Engineer: The site mixes leucines and aromatic rings with charged side chains, so a binder has to cover greasy surface while giving partners to the polar groups it buries. The target is an excisionase family DNA binding domain-containing protein from Treponema.

Target sequence: MITLGGVDYYSVQEAAERLNVSYDYLLKKKEQIGYIQEKPGASVWLASTALEAFLKKFEVVPKTMYTLQEK

Starting nanobody: QVQLVESGGGLVQAGGSLRLSCAASGSNFRFNRMGWYRQAPGKQRELVAAINAVGETKYADSVKGRFTISRDNAKNTVYLQMNSLKPGDTAVYYCNLREGSSSSAPSYWGQGTQVTVSS

Modelled complex:
Amino acid sequence: MITLGGVDYYSVQEAAERLNVSYDYLLKKKEQIGYIQEKPGASVWLASTALEAFLKKFEVVPKTMYTLQEK
Amino acid sequence: QVQLVESGGGLVQAGGSLRLSCAASGSNFRFNRMGWYRQAPGKQRELVAAINAVGETKYADSVKGRFTISRDNAKNTVYLQMNSLKPGDTAVYYCNLREGSSSSAPSYWGQGTQVTVSS
């Protein structure tokens, strides 16, 4: 993890461990989350703020829960 | 500091329903794995249900089809809906918060709420 300008950045592996999800799940989602990579072959970094915005899609509020429970 | 406050426990007849709530503070709730564990007298604490940051869930075999874990990230709250309760569900129920999946990841517990199911 690195901190730049007061914002924490996670590697894909660090983010997967923090969120309790698979590495492959996040790697497939990195374009939707948004990432920083200095050049091809360099480390991929995910900002904590970008992860937070992505996760807002997964609110398990009554409305979302109703959709999942329609059977 | 991380704080977890459970509510919703009580006495209920077999076949009845209860809904437990756990309000969390002091951590980035959206990132956290949330869980419910239970412990009956003389037994070890066991996992009942868990939910991760993206809404994936896990249940103990003994509660599948009867219990549902859910989360409301806007309210920093996790729920356990318990239906078709049996006397064997009698236990203290604990809310658990984990800040990651590694064995060294921080883990926090509430004080517990009693659930008693009478026959």
């Amino acid at each position: 993890m690195i901190t730049l300008g007061g914002v924490d950045y996670y590697s894909v592996q660090e983010a997967a461990e923090r969120l309790n999800v698979s590495y492959d799940y996040l790697l497939k989602k990195k374009e939707q989350i948004g990432y920083i990579q200095e050049k091809p072959g360099a480390s991929v970094w995910l900002a904590s703020t970008a992860l937070e915005a992505f996760l807002k899609k997964f609110e398990v509020v009554p409305k979302t829960m109703y959709t999942l429970q329609e059977k | 500091q991380v704080q977890l406050v459970e509510s919703g426990g009580g006495l209920v007849q077999a076949g009845g329903s209860l809904r437990l709530s756990c309000a969390a503070s002091g951590s980035n709730f959206r990132f956290n794995r949330m869980g419910w564990y239970r412990q009956a007298p003389g037994k070890q604490r066991e996992l009942v249900a868990a939910i991760n940051a993206v809404g994936e869930t896990k249940y103990a075999d003994s509660v599948k089809g009867r219990f549902t874990i859910s989360r409301d990230n806007a309210k920093n709250t996790v729920y356990l809906q318990m239906n078709s309760l049996k006397p064997g569900d009698t236990a203290v129920y604990y809310c658990n918060l984990r800040e990651g999946s590694s064995s060294s990841a921080p883990s926090y517990w509430g004080q517990g709420t009693q659930v008693t199911v009478s026959s």

How are the mutations judged?

Analyst: Every structure and outcome is computed, with effects drawn from comparing predicted interfaces, and nothing is measured. Each design is compared with the parent, the best one so far. Numbering runs sequentially along each chain, with no antibody scheme.

Engineer: What does A53R do in CDR2?

Analyst: It is predicted to weaken binding greatly. The binder's Ala53 rests against the target's Leu19 and Leu55, and with arginine no reliable complex emerges. A long, charged side chain probably cannot fit there.

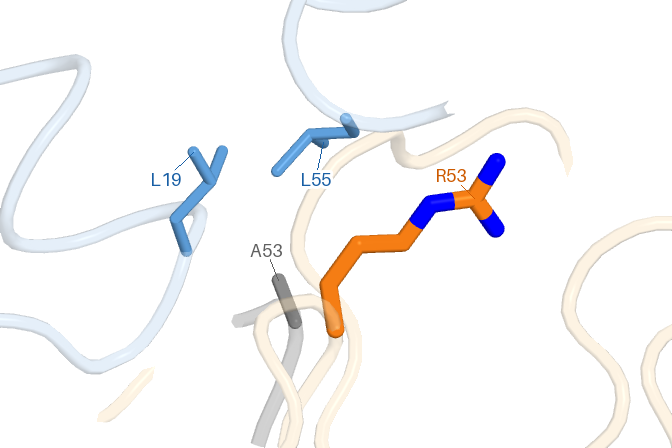
A53R laid onto the parent's pose, with the old side chain gray, the new one orange, and target residues Leu19 and Leu55 blue. The close-ups each come from a single predicted structure, whose polar contacts are dashed; a bond that most other predictions lack is treated as absent in the text.

Engineer: And R33L in CDR1?

Analyst: It underperforms badly in silico. Arg33 lies against the target's Asn20, whereas the leucine design has no dependable placement. A branched hydrocarbon may be a poor neighbor for that polar amide.

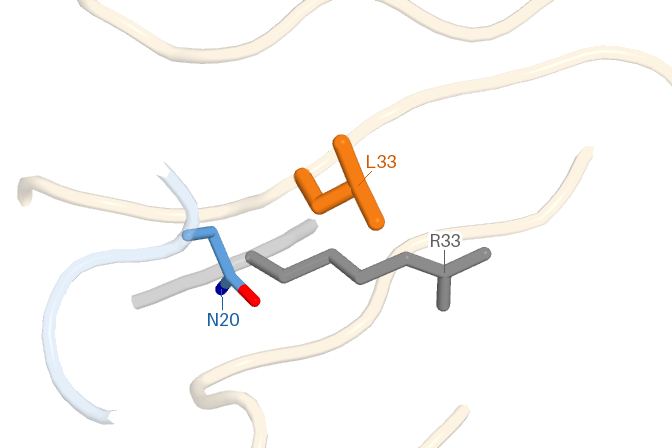
R33L beside the target's Asn20.

Engineer: How about N28D, also in CDR1?

Analyst: Predicted binding is reduced. Asn28 donates a hydrogen bond to the target's Glu52. Aspartate loses that bond and only grazes the target's Arg18, which also loses contact with the binder's Glu99. The two carboxylates at binder position 28 and target position 52 likely repel.

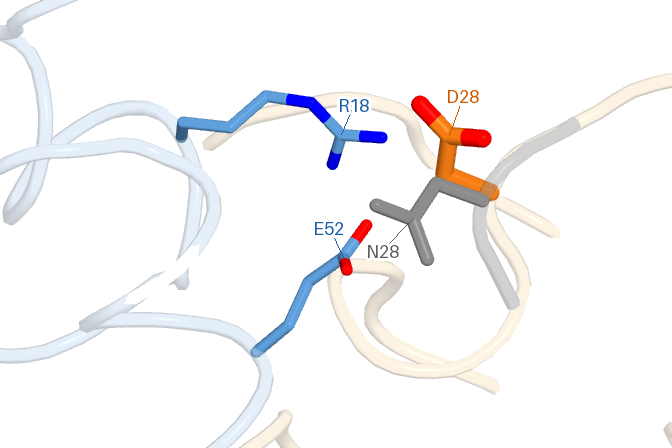
N28D with target residues Arg18 and Glu52.

Engineer: What happens with N32K in that loop?

Analyst: It is expected to hurt a great deal. Asn32 hydrogen-bonds to the target's Arg18, and the lysine design finds no convincing fit. Lysine cannot accept that bond and would bring two positive charges together.

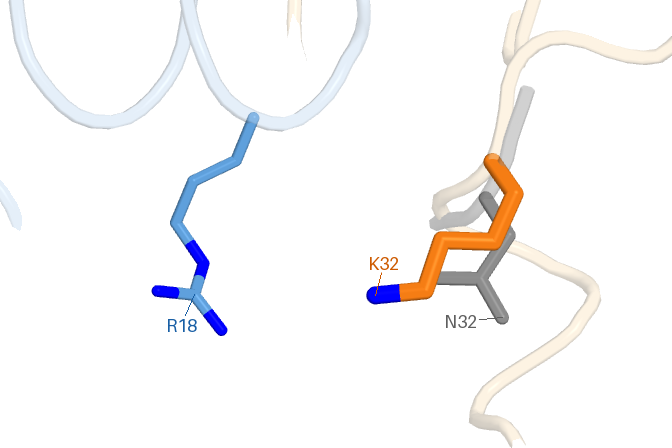
N32K near the target's Arg18.

Engineer: What about A53I?

Analyst: Predicted binding is sharply reduced. Isoleucine gives up alanine's contacts with the target's Leu19 and Leu55 and just brushes Phe58. The binder shifts, and its Phe31 trades a backbone hydrogen bond to the target's Arg18 for one to Asn20. Since arginine also fares poorly, size seems to be the limit.

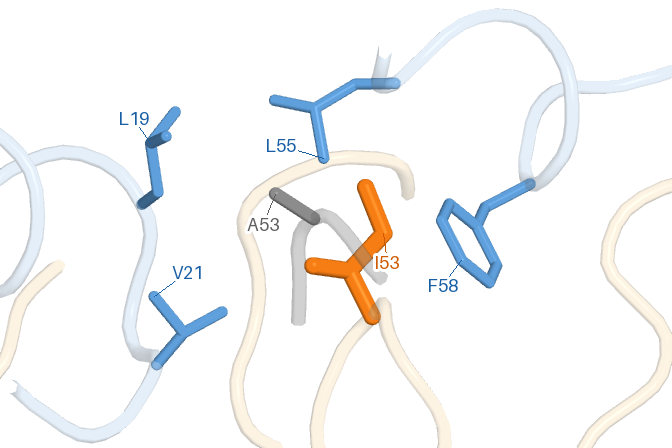
A53I among target residues Leu19, Val21, Leu55 and Phe58.

Engineer: How does R30D fare in CDR1?

Analyst: It falls far below the parent in silico. Arg30 lies along the target's Leu55 and Lys56 and forms a salt bridge with Glu59. Aspartate yields no trustworthy complex, plausibly because it shortens the reach and removes the positive charge.

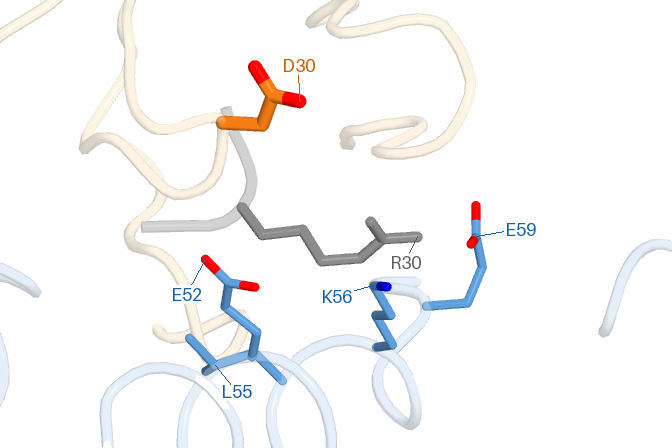
R30D with target residues Glu52, Leu55, Lys56 and Glu59.

Engineer: And F31Q next door?

Analyst: It is predicted to weaken binding. Phe31 nestles among the target's Tyr10, Arg18, Leu19, Ser48, Leu51, Glu52 and Leu55. Glutamine hydrogen-bonds to Arg18 and Glu52 but keeps only Leu19 as a packing partner, and the binder's Asn32 and Glu99 let go of Arg18. Polar bonds apparently cannot replace the ring.

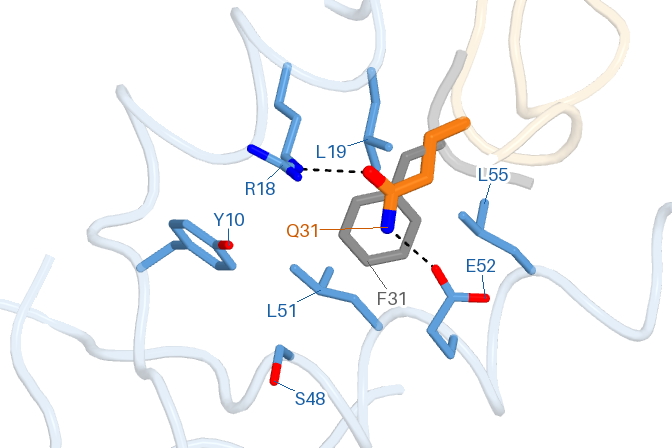
F31Q amid target residues including Arg18, Leu19, Glu52 and Leu55.

Engineer: What does N52Y do in CDR2?

Analyst: It is expected to hurt severely. The binder's Asn52 touches the target's Asn20 and hydrogen-bonds to its backbone. With tyrosine the binding mode is uncertain, perhaps because the ring cannot reproduce that short polar link.

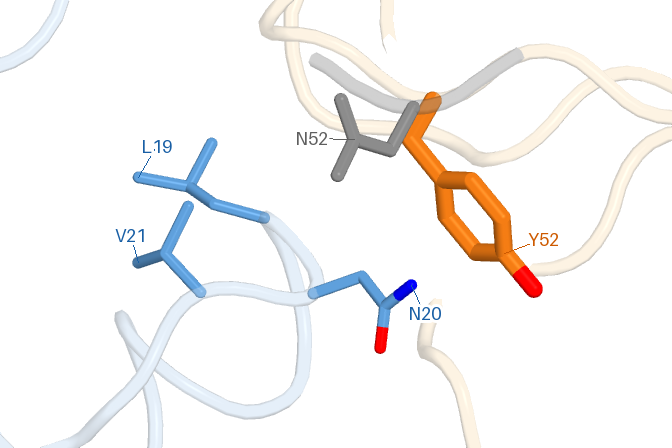
N52Y beside target residues Leu19, Asn20 and Val21.

Engineer: How about V54I in the same loop?

Analyst: It outperforms the parent in silico and becomes the new parent. Isoleucine meets the same target residues as valine, Val21, Tyr25 and Phe58, while the binder's Ser101 loses some packing against the target's Glu17. The contacts alone don't explain the gain, though the extra carbon may fill this hydrophobic patch better.

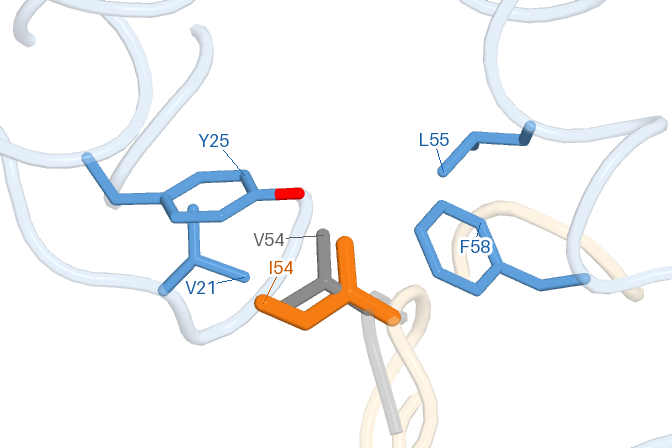
V54I with target residues Val21, Tyr25, Leu55 and Phe58.

Engineer: On that parent, what does S101P do in CDR3?

Analyst: Predicted binding is greatly reduced. Ser101 hydrogen-bonds to the target's Glu17 through both backbone and side chain, and touches Asn20. The proline design has no credible placement, likely because proline offers neither a backbone NH nor a hydroxyl.

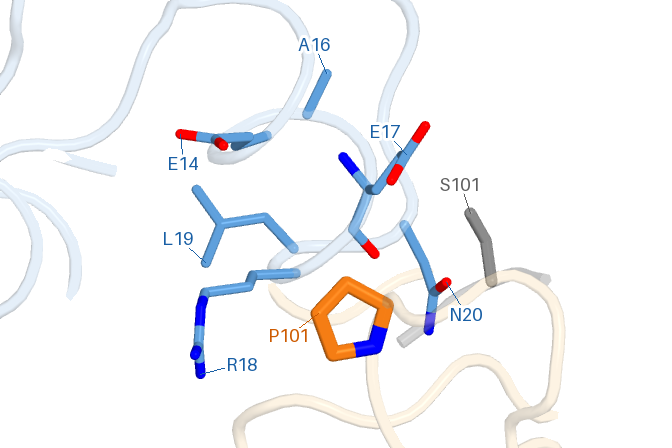
S101P near target residues including Glu17, Arg18 and Asn20.

Engineer: And N32Y?

Analyst: It underperforms by a wide margin in silico. Asn32's hydrogen bond to the target's Arg18 gives way to an unresolved interface. Taken with lysine, this suggests the position needs a compact hydrogen-bond acceptor.

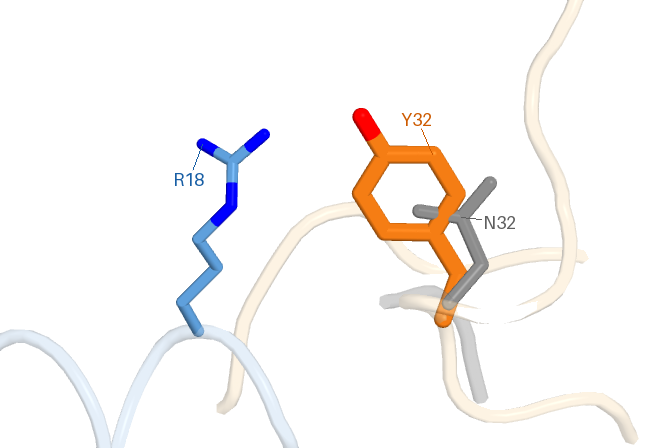
N32Y next to the target's Arg18.

Engineer: What about I54G?

Analyst: It is predicted to weaken binding drastically. Glycine removes the side chain covering the target's Val21, Tyr25 and Phe58, and no reliable complex remains. It may also loosen the loop.

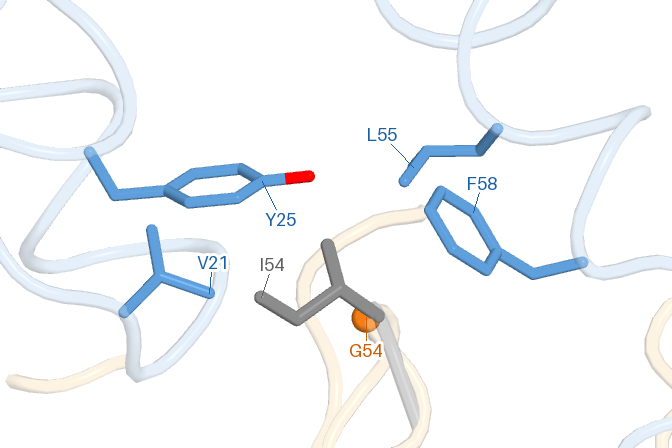
I54G laid onto the parent's pose, with target residues Val21, Tyr25, Leu55 and Phe58.

Engineer: How does F31Q fare with Ile54 present?

Analyst: It is expected to hurt badly. Glutamine again hydrogen-bonds to the target's Arg18 and Glu52, and touches Leu19 and Leu55, but loses the ring's contacts with Ser48 and Leu51. The binder's Asn32 and Glu99 again release Arg18. Both backgrounds point to a need for hydrophobic bulk.

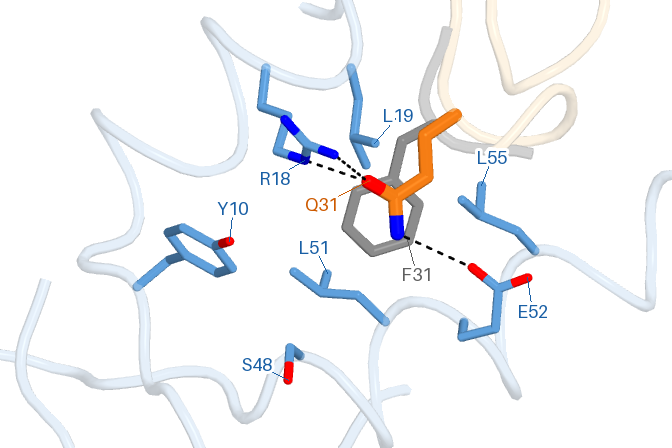
F31Q in the Ile54 parent, with target residues including Arg18, Leu19, Leu51 and Glu52.

Engineer: What does G100V do in CDR3?

Analyst: Predicted binding is much reduced. Gly100 only skims the target's Glu17 and Arg18, so lost contacts hardly explain why the valine design has no convincing fit. Valine might crowd the site or disturb the backbone leading into the binder's Ser101.

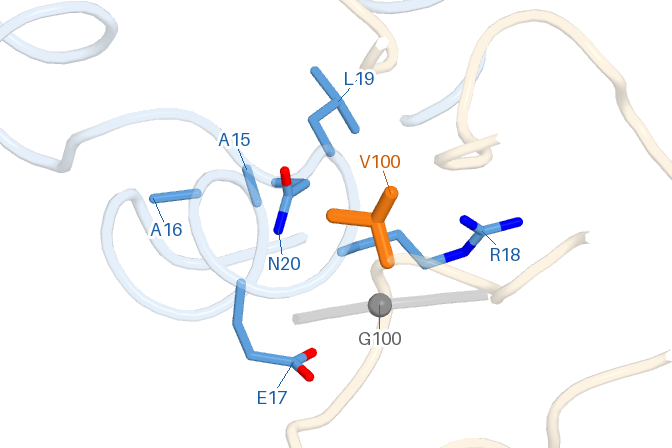
G100V laid onto the parent's pose, near target residues including Glu17 and Arg18.

Engineer: And N52L?

Analyst: It underperforms heavily in silico. Leucine is close to asparagine in size but cannot hydrogen-bond to the backbone of the target's Asn20, and its placement is unreliable. Together with tyrosine, that suggests the amide itself matters.

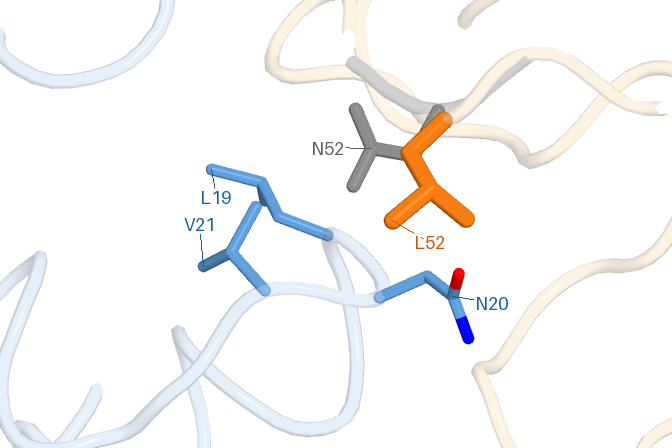
N52L laid onto the parent's pose, with target residues Leu19, Asn20 and Val21.

Engineer: What happens with R30P?

Analyst: It is predicted to weaken binding markedly. In this parent, Arg30 forms salt bridges with the target's Glu52 and Glu59 and lies along Leu55 and Lys56. Proline gives no dependable complex. Like aspartate, it lacks arginine's reach and positive charge, and it may also distort CDR1.

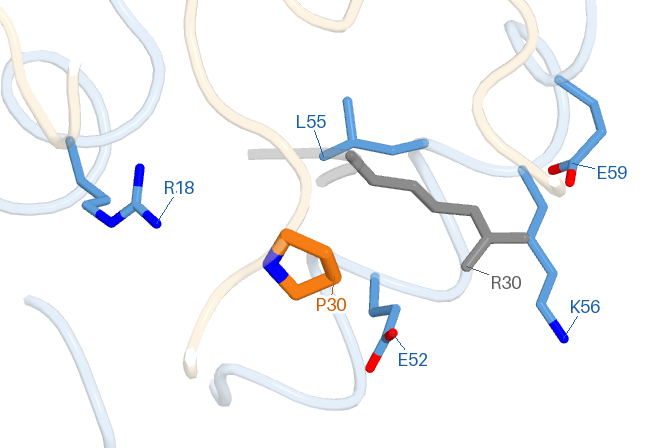
R30P laid onto the parent's pose, with target residues including Glu52, Leu55, Lys56 and Glu59.

Engineer: How about I54A?

Analyst: It is expected to hurt substantially. Ile54 spans the target's Val21, Tyr25 and Phe58, whereas the alanine design settles on no clear binding mode. Alanine is less flexible than glycine, so missing bulk is the likelier shared cause.

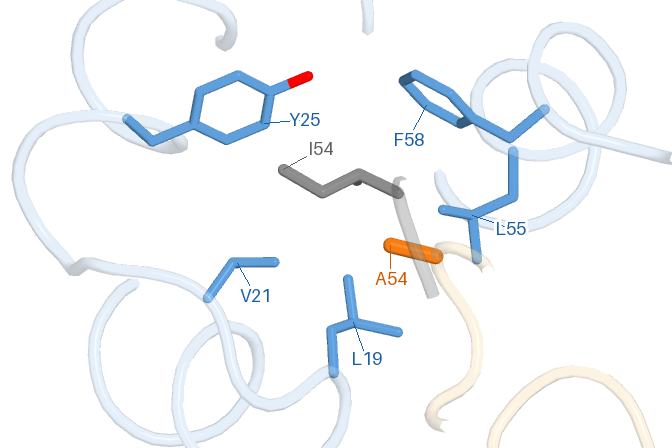
I54A among target residues including Val21, Tyr25 and Phe58.

Engineer: And N28H?

Analyst: Predicted binding is improved, and the mutation is kept. In this parent, Asn28 only grazes the target's Arg18 and Glu52. Histidine hydrogen-bonds to Glu52 and rests against it, although the binder's Phe31 loses its backbone bond to Arg18. Unlike aspartate, the ring can donate a hydrogen bond to the acid, which may explain the gain.

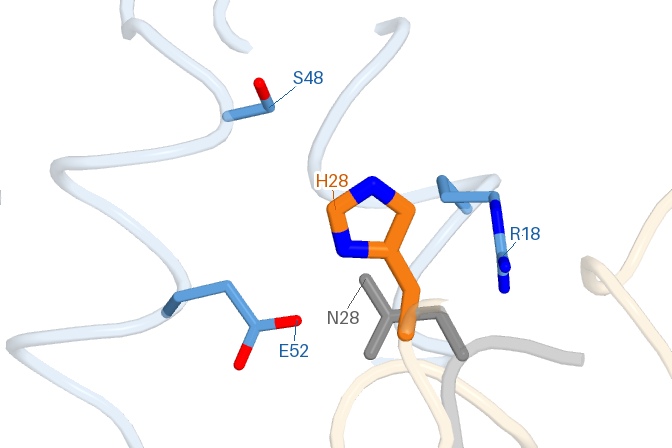
N28H with target residues Arg18, Ser48 and Glu52.

Engineer: Which design comes out best overall?

Analyst: N28H/V54I, which outperforms the starting nanobody in silico and has a confidently predicted interface. Its framework residues Arg71, Asp72 and Asn73 also meet the target's loop from Phe58 to Val61.

Final sequence: QVQLVESGGGLVQAGGSLRLSCAASGSHFRFNRMGWYRQAPGKQRELVAAINAIGETKYADSVKGRFTISRDNAKNTVYLQMNSLKPGDTAVYYCNLREGSSSSAPSYWGQGTQVTVSS

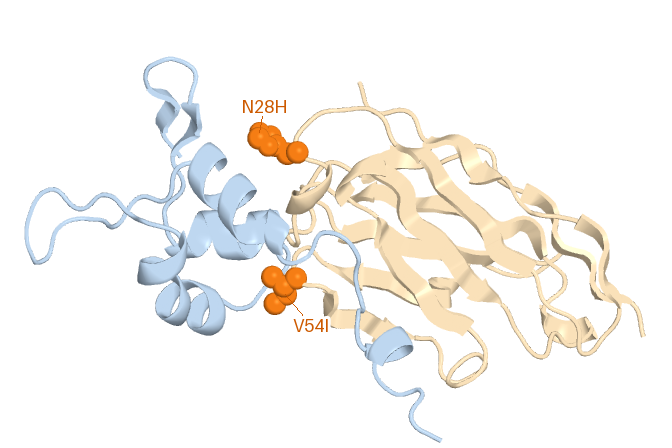
The whole final complex, with the target pale blue, the binder pale orange, and the changed side chains His28 and Ile54 as orange spheres.

Engineer: So what does this target want from a binder?

Analyst: The predictions favor hydrophobic side chains sized to each spot. That means the binder's Phe31 against the target's Leu19, Leu51 and Leu55, Ile54 over the target's Val21, Tyr25 and Phe58, and a small alanine at binder position 53.

Around these, they favor matched polar partners: His28 and Arg30 for the target's Glu52, Asn32 for its Arg18, Asn52 and Arg33 for its Asn20, and Ser101 for its Glu17, with glycine kept just before that serine.

On the binder, they argue against acids at 28 or 30, proline at 30 or 101, added bulk at 32, 53 or 100, and shrinking 54. They also disfavor making 31 polar or putting hydrophobic side chains at 33 or 52.